The starting design was a 76-residue helical minibinder, set against DNA polymerase III subunit delta from the bacterial candidate phyla. All structures and binding outcomes described here were computed, and none was measured in an experiment.

Target sequence: MIQSTIMTYLIVGNSQEKIKGKIRELIIKLWSRGVAEDILEKESPDIHILNGSNLNSIGIEDVKGLQKEMVYSPFKELVQIAIVFHAEKLTTQAQNSFLKTLEESGNNNIYILVTPHERILLPTILSRSLKIYTQQEREVLDDLNAKDLLEMDLIDAFNKIEVISKSKESTEYFLKQLELYFQGILEEKIGKGIDVKDVHTFIQQIVNTRAKIQANGNKRLLLEGLFLDLTREIAP

Starting design: SLEEELEELEQEAEELGKSNSVEAGYDIWDKFMELNEKIEEEGDEELEERLEQLVFYLVKEIQEIKEAIEERRRRR

Backbone model:
């Protein structure tokens, strides 16, 4: 269907090089021509950047400034592009203002949001955005360490869990890694004669979660719940 | 009703920031997980969407409370 045009893209990741590459790929597609590798470093009348890297927050006035630049038709290209770096710094008020703009925008205006933490954004923005992950499922699994994950903040962990939960295979691999981690702790505590009741409970929670997923429960929510259960008991 | 339970949970979540309590956030999450099971059994897509919106709000609030507690500890 040609009438349904994607107006908002969300690039999720931490690597500046991969992020720049994905943005460049989008610009090539959106402008239907090749562009230089340093397109984001050059002045273009049809690219407008709101960079949150040096800000504590991106407020409603910053968003309105960007919106003012997007009022006019594109100067040279098929579409003009607004890029918001560090979109996680958008205040709730700024996000609501942005959502209103997305609902009213014409086909000439494309918005690219960049963030390592998609879950901080309002669900209504997320549902209207085409998501582009700079990390593949395999890359997340290759870097996955149960101890490191359990020590992450909630948002980072939930972002990784969202990637893990996309397939039954990666979900089962993750559950196995958690199980092996706590089994190691159990063996260590038995060897030292330390109480193991908490570790047994954690392992049972993993087993119960696996069973619910095998019964076609919501993999993402079940893994998120398991993570919260495990981390609230571990924290001092 | 499930809609009423969801509305009550949404109100509790809005008040979470005032409490400055991570434990209150975890209590709300537990209620959310129980409610989610009931809503999935009913198959109500509208309530499922509202529940997804509540997840994002809860995660943000809990993380902000945790960060505020960490900041206060550093200042002492």
């Amino acid at each position: 269907m040609i009438q349904s045009t994607i107006m908002t893209y969300l690039i999720v990741g931490n690597s500046q090089e991969k992020i720049k590459g994905k943005i460049r790929e989008l610009i090539i597609k959106l402008w239907s021509r090749g562009v230089a590798e340093d397109i984001l470093e050059k002045e273009s009348p049809d690219i407008h950047i709101l960079n949150g890297s040096n800000l504590n927050s991106i407020g409603i006035e910053d968003v309105k400034g960007l919106q003012k630049e997007m009022v006019y038709s594109p100067f040279k290209e098929l579409v003009q592009i607004a890029i918001v770096f560090h979109a996680e710094k958008l205040t709730t008020q700024a996000q609501n203002s942005f959502l209103k703009t997305l609902e009213e925008s014409g086909n000439n205006n494309i918005y690219i949001l960049v963030t390592p933490h998609e879950r901080i954004l309002l669900p209504t923005i997320l549902s209207r955005s085409l998501k582009i992950y700079t990390q593949q499922e395999r890359e997340v699994l290759d870097d996955l360490n149960a101890k490191d994950l359990l020590e992450m903040d909630l948002i980072d962990a939930f972002n990784k869990i969202e990637v893990i939960s996309k397939s039954k295979e990666s979900t089962e691999y993750f559950l196995k890694q958690l199980e092996l981690y706590f089994q190691g702790i159990l063996e260590e505590k038995i060897g030292k004669g330390i109480d193991v009741k908490d570790v047994h409970t954690f392992i049972q929670q993993i087993v119960n979660t696996r069973a619910k997923i095998q019964a076609n429960g919501n993999k993402r929510l079940l893994l998120e719940g398991l993570f919260l259960d495990l981390t609230r008991e571990i924290a001092p | 009703s499930l809609e009423e339970e969801l509305e009550e949970l949404e109100q509790e979540a809005e008040e979470l920031g005032k409490s400055n309590s991570v434990e209150a956030g975890y209590d709300i999450w537990d209620k959310f997980m129980e409610l989610n099971e009931k809503i999935e059994e009913e198959g109500d897509e509208e309530l499922e969407e509202r529940l997804e919106q509540l997840v994002f709000y809860l995660v943000k609030e809990i993380q902000e409370i945790k960060e505020a507690i960490e900041e206060r500890r550093r200042r002492r």

The binder met the target with its second and third helices. On helix 2, W29 lay against target F158, E224, G225 and L228, while F32 and M33 touched target L221 and L222, respectively. Binder Y26 rested on target R232, and binder D30 and E37 formed salt bridges with target R232 and K212. On helix 3, E52 paired with target R220, F56 leaned on target R119, and V59, I62 and Q63 covered the target patch around L154, I155 and F158.

The first design combined E48→S and Q53→Y on helix 3. Binder E48 had no lasting contact, while Q53 touched target P123. The pair was predicted to boost binding and became the running best. S48 stayed free, but Y53 spread across target L121, L122 and P123, and binder M33 and N36 replaced F32 against target L221. An aromatic ring plausibly suited that nonpolar stretch better than an amide, although neither edit was tried alone.

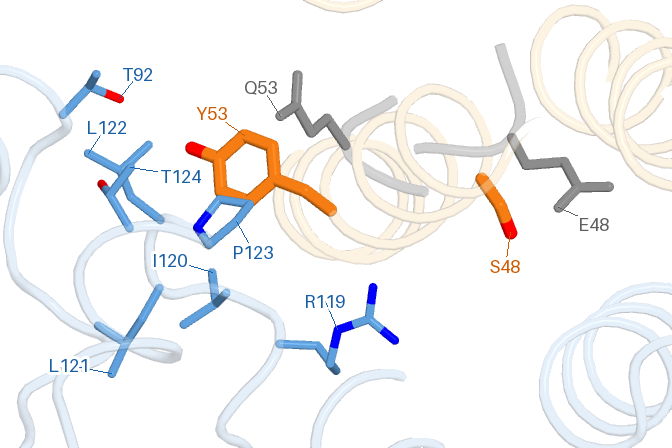
Q53→Y and E48→S with target L121, L122 and P123 nearby, showing old side chains in gray, new ones in orange and target residues in blue. These views use one predicted model apiece and draw its polar contacts as dashes; the text follows the consensus of the predictions, so the two can differ.

Next came W29→V, Y53→W and V59→W. Binder W29 lay over target F158, E224, G225 and L228, Y53 over target L121 to P123, and V59 against target L154 and F158. This design ranked far lower and was dropped. It could not be placed reliably on the target, so its contacts were unknown. A hollow at position 29 or crowding from either new tryptophan could have been responsible.

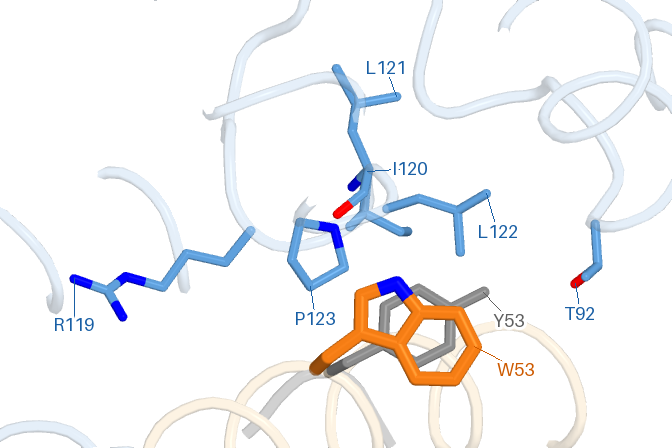
Y53→W beside target T92 and the stretch from R119 to P123.

K60→F changed a helix 3 lysine that rested on target I120 and I155. Predicted binding hardly moved, and the lysine stayed. The ring kept both contacts and added target H117, but binder Y53 lost target L122 and P123, so the gain and loss may have cancelled.

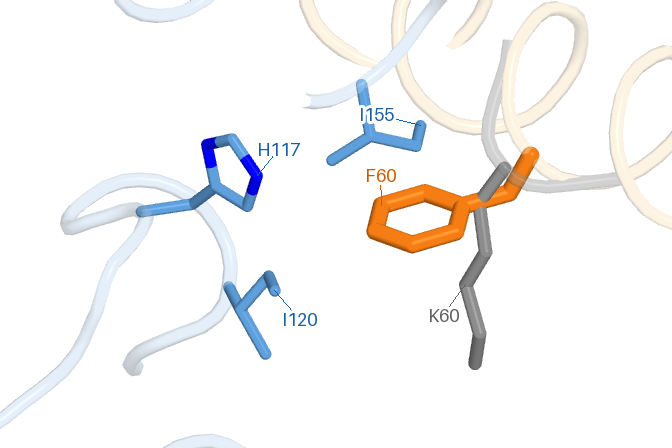
K60→F with target H117, I120 and I155.

Farther along helix 3, I62→V trimmed a side chain touching target L154. The design ranked level with the running best and was not adopted. Valine still reached that leucine, suggesting that the extra carbon contributed little.

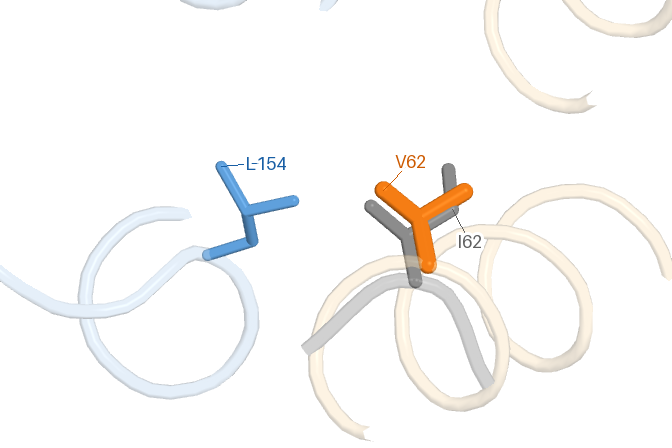
I62→V next to target L154.

Another design joined E49→P, L51→A and K60→L. Binder E49 had no stable partner, L51 touched target L221, and K60 touched target I120 and I155. Together the edits were predicted to diminish binding and were discarded. P49 grazed target P123, and L60 kept only target I155. Target L221 lost contact with binder positions 33, 36 and 51, and binder E52 lost its hydrogen bond to target N218. Thinner packing could explain the result, as could a proline disturbing helix 3.

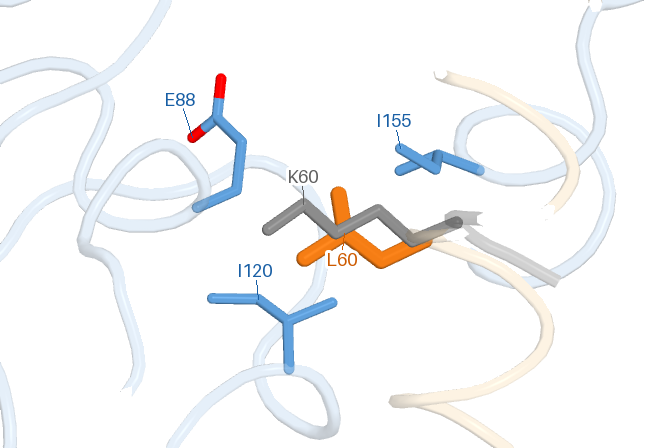
K60→L with target E88, I120 and I155.

Y26→Q, D30→W and I62→G spanned both contacting helices. Binder Y26 and D30 engaged target R232, with D30 also near the like-charged target D229, while I62 touched target L154. The design ranked much lower, leaving the running best in place. No trustworthy arrangement of the complex emerged. Replacing both partners of the arginine may have been costly, and glycine both removes packing and tends to loosen a helix.

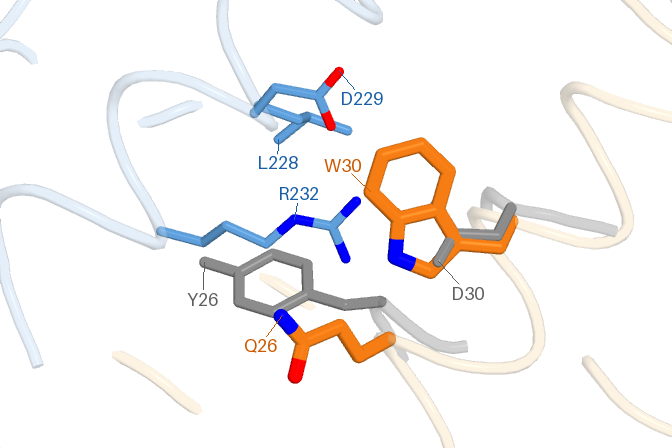
Y26→Q and D30→W laid onto the earlier design's pose, near target L228, D229 and R232.

E64→K reversed the charge of a helix 3 residue that made no consistent contact with the target. It ranked higher and was carried forward. The lysine found no partner either, so contacts did not explain the gain. One possibility is a better charge balance on an acidic binder.

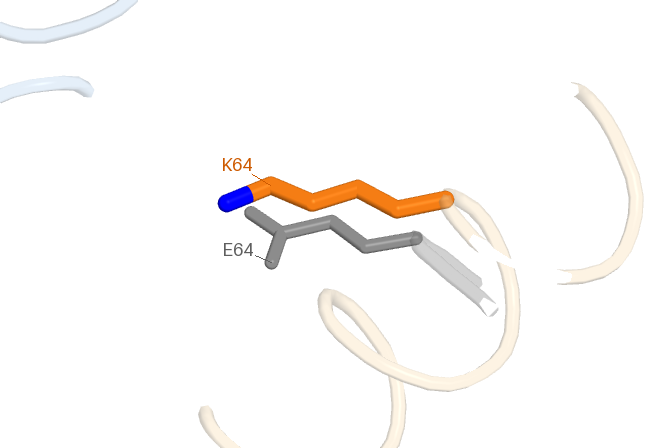
E64→K, with no target residue close enough to be drawn.

The following design carried E40→N, Y53→R and K64→E. Binder E40, on helix 2, hydrogen-bonded to the backbone of target N218. Binder Y53 now bonded to target T92 and lay along target I120 to L122, while K64 was free. The combination was predicted to diminish binding sharply and was set aside. N40 only brushed target G217 and N218, R53 scarcely reached target R119, and E64 touched nothing. Two weakened contact sites probably added to the cost of undoing the previous edit.

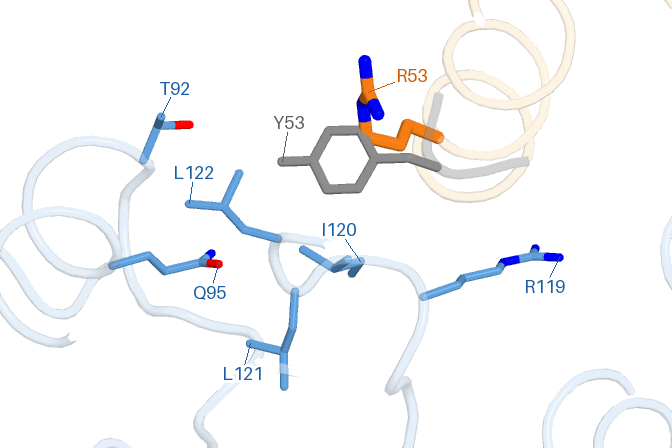
Y53→R among target T92, Q95 and R119 to L122.

V22→I enlarged a helix 2 residue that lay clear of the target. The design ranked lower, so valine remained. Isoleucine also made no contact, but packing shifted elsewhere: helix 2 gained contacts, while binder E52 lost target L221 and F56 lost target F158. The effect was presumably indirect, and its cause was unclear.

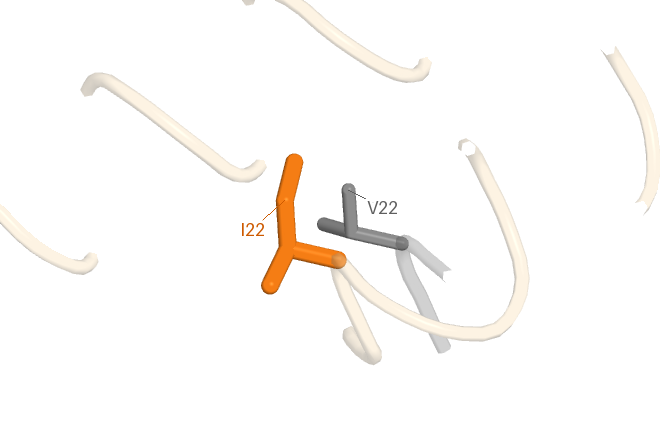
V22→I, with no target residue within drawing range.

E49→K swapped the charge of a helix 3 residue that just skimmed target P123. The ranking was essentially unchanged, and the edit was not kept. Lysine made no persistent contact, consistent with a position at the rim of the interface.

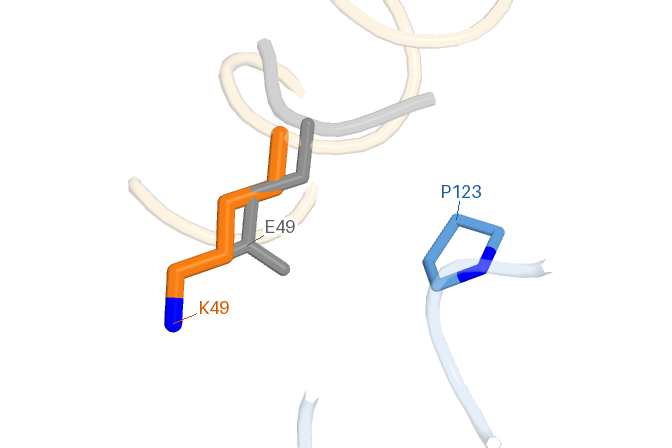
E49→K near target P123.

E40→D, F56→Y and V59→A were then made together. Binder E40 bonded to the backbone of target N218, F56 touched target H117, R119, I120, I155 and F158, and V59 met target L154 and F158. Predicted to boost binding, this design became the running best. D40 kept the backbone bond and settled against target G217 and N218. Y56 gave up target H117 and I120 but hydrogen-bonded to target N159, and A59 retained both of valine's partners. The added hydroxyl and two shorter side chains may have allowed a closer fit, though their contributions could not be separated.

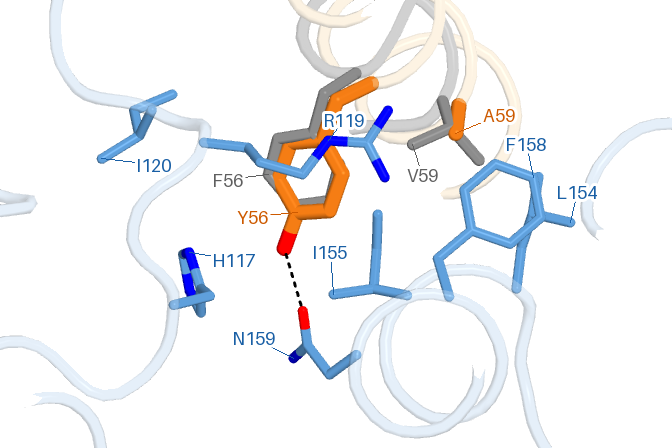
F56→Y and V59→A with target R119, L154, I155, F158 and N159.

E52→G removed a helix 3 side chain that formed a salt bridge with target R220, hydrogen-bonded to target N218 and lay against target R220 and L221. The design ranked lower and was rejected. At this position, only a backbone hydrogen bond to target R119 survived. The lost side-chain interactions were the likely cause, perhaps along with glycine's flexibility.

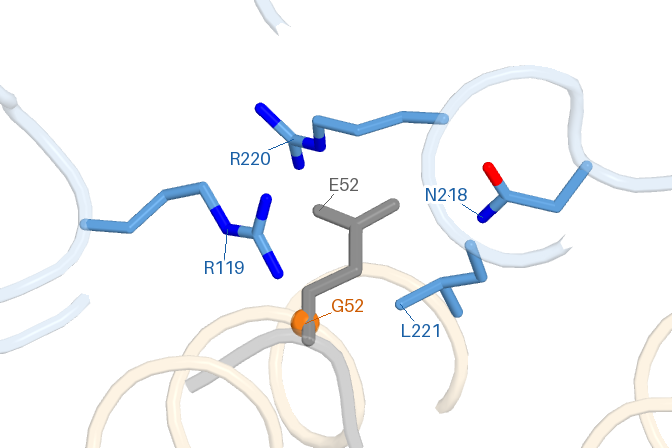
E52→G with target R119, N218, R220 and L221.

E52→H replaced the same glutamate, this time alongside K60→H, where lysine touched target I120 and I155. The pair ranked far below the running best and went no further. H52 still touched target R220 and L221, but a hydrogen bond replaced the salt bridge. H60 kept its partners and added target E88. Both H52 and binder D40 lost hold of target N218. A mostly neutral ring probably substituted poorly for a carboxylate, although H60 may have shared the blame.

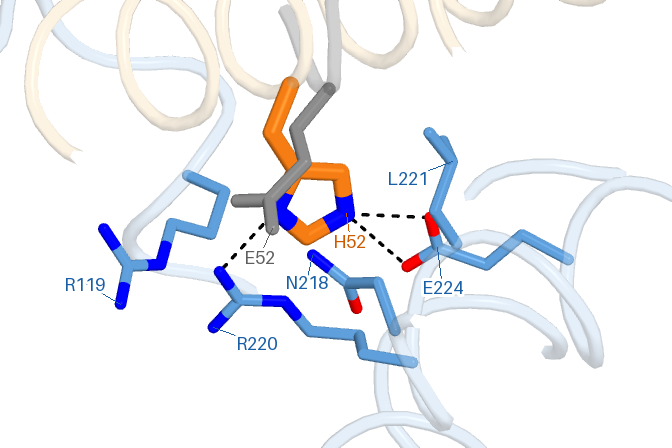
E52→H with target N218, R220, L221 and E224.

On helix 2, W29→F shrank the ring lying against target F158, E224, G225 and L228. This edit was predicted to boost binding and entered the running best. Phenylalanine touched only target G225 and L228, so added contact was not the explanation. The smaller ring may have sat more comfortably over the shallow surface at the glycine.

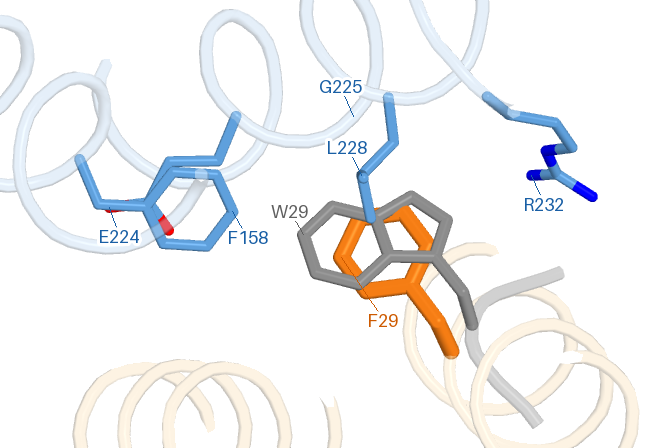
W29→F with target F158, E224, G225 and L228.

E49→K was tried again in this new background, where the glutamate had no regular partner. The design ranked about even, and glutamate was retained. Lysine lightly touched target P123 and binder F29 reached target F158, but neither contact appeared to matter much.

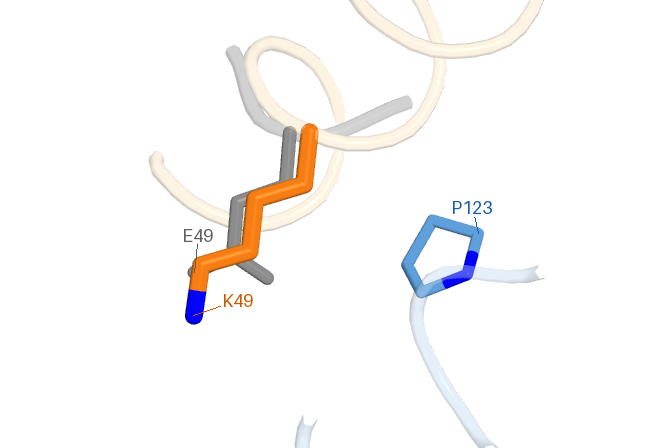
E49→K alongside target P123.

K60→M removed the charge from a side chain that by now touched only target I155. Predicted binding held steady, and the running best stood. Methionine made the same contact, suggesting that the nonpolar length of the side chain mattered more here than its charged tip.

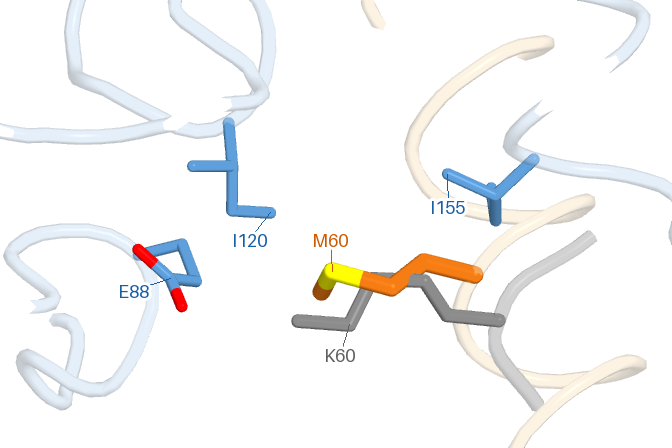
K60→M near target E88, I120 and I155.

The best design overall carried W29→F, E40→D, E48→S, Q53→Y, F56→Y, V59→A and E64→K. It ranked far higher than the starting design, and its interface was predicted with confidence.

Final design: SLEEELEELEQEAEELGKSNSVEAGYDIFDKFMELNEKIDEEGDEELSERLEYLVYYLAKEIQKIKEAIEERRRRR

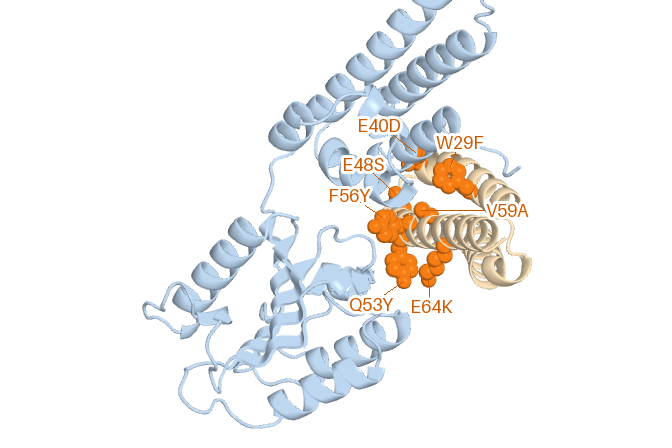
The whole final complex, with the target in pale blue, the binder in pale orange and side chains that differ from the start as orange spheres.

Against this target, the predictions favored a nonpolar center bordered by polar anchors. Phenylalanine was preferred to tryptophan at binder position 29, over target G225 and L228, while binder M33, N36, L51 and V55 surrounded target L221. Glutamate was favored at position 52, facing target R220 and N218. Binder D40 at the target's N218 loop, Y56 bonded to target N159, and a small A59 against target F158 were favored as a group. Binder Y53 arrived with S48 in another gain, though it was not among the final contacts, and K64 helped without touching the target. Binder positions 49, 60 and 62 were more forgiving, accepting lysine, phenylalanine or methionine, and valine, respectively.

The predictions argued against removing binder E52 or enlarging V22 to isoleucine. With less certainty, since these edits came in groups, they also disfavored stripping target R232 of its partners, thinning the packing on target L221, placing arginine at binder position 53 or tryptophans at 53 and 59, and putting proline or glycine into helix 3.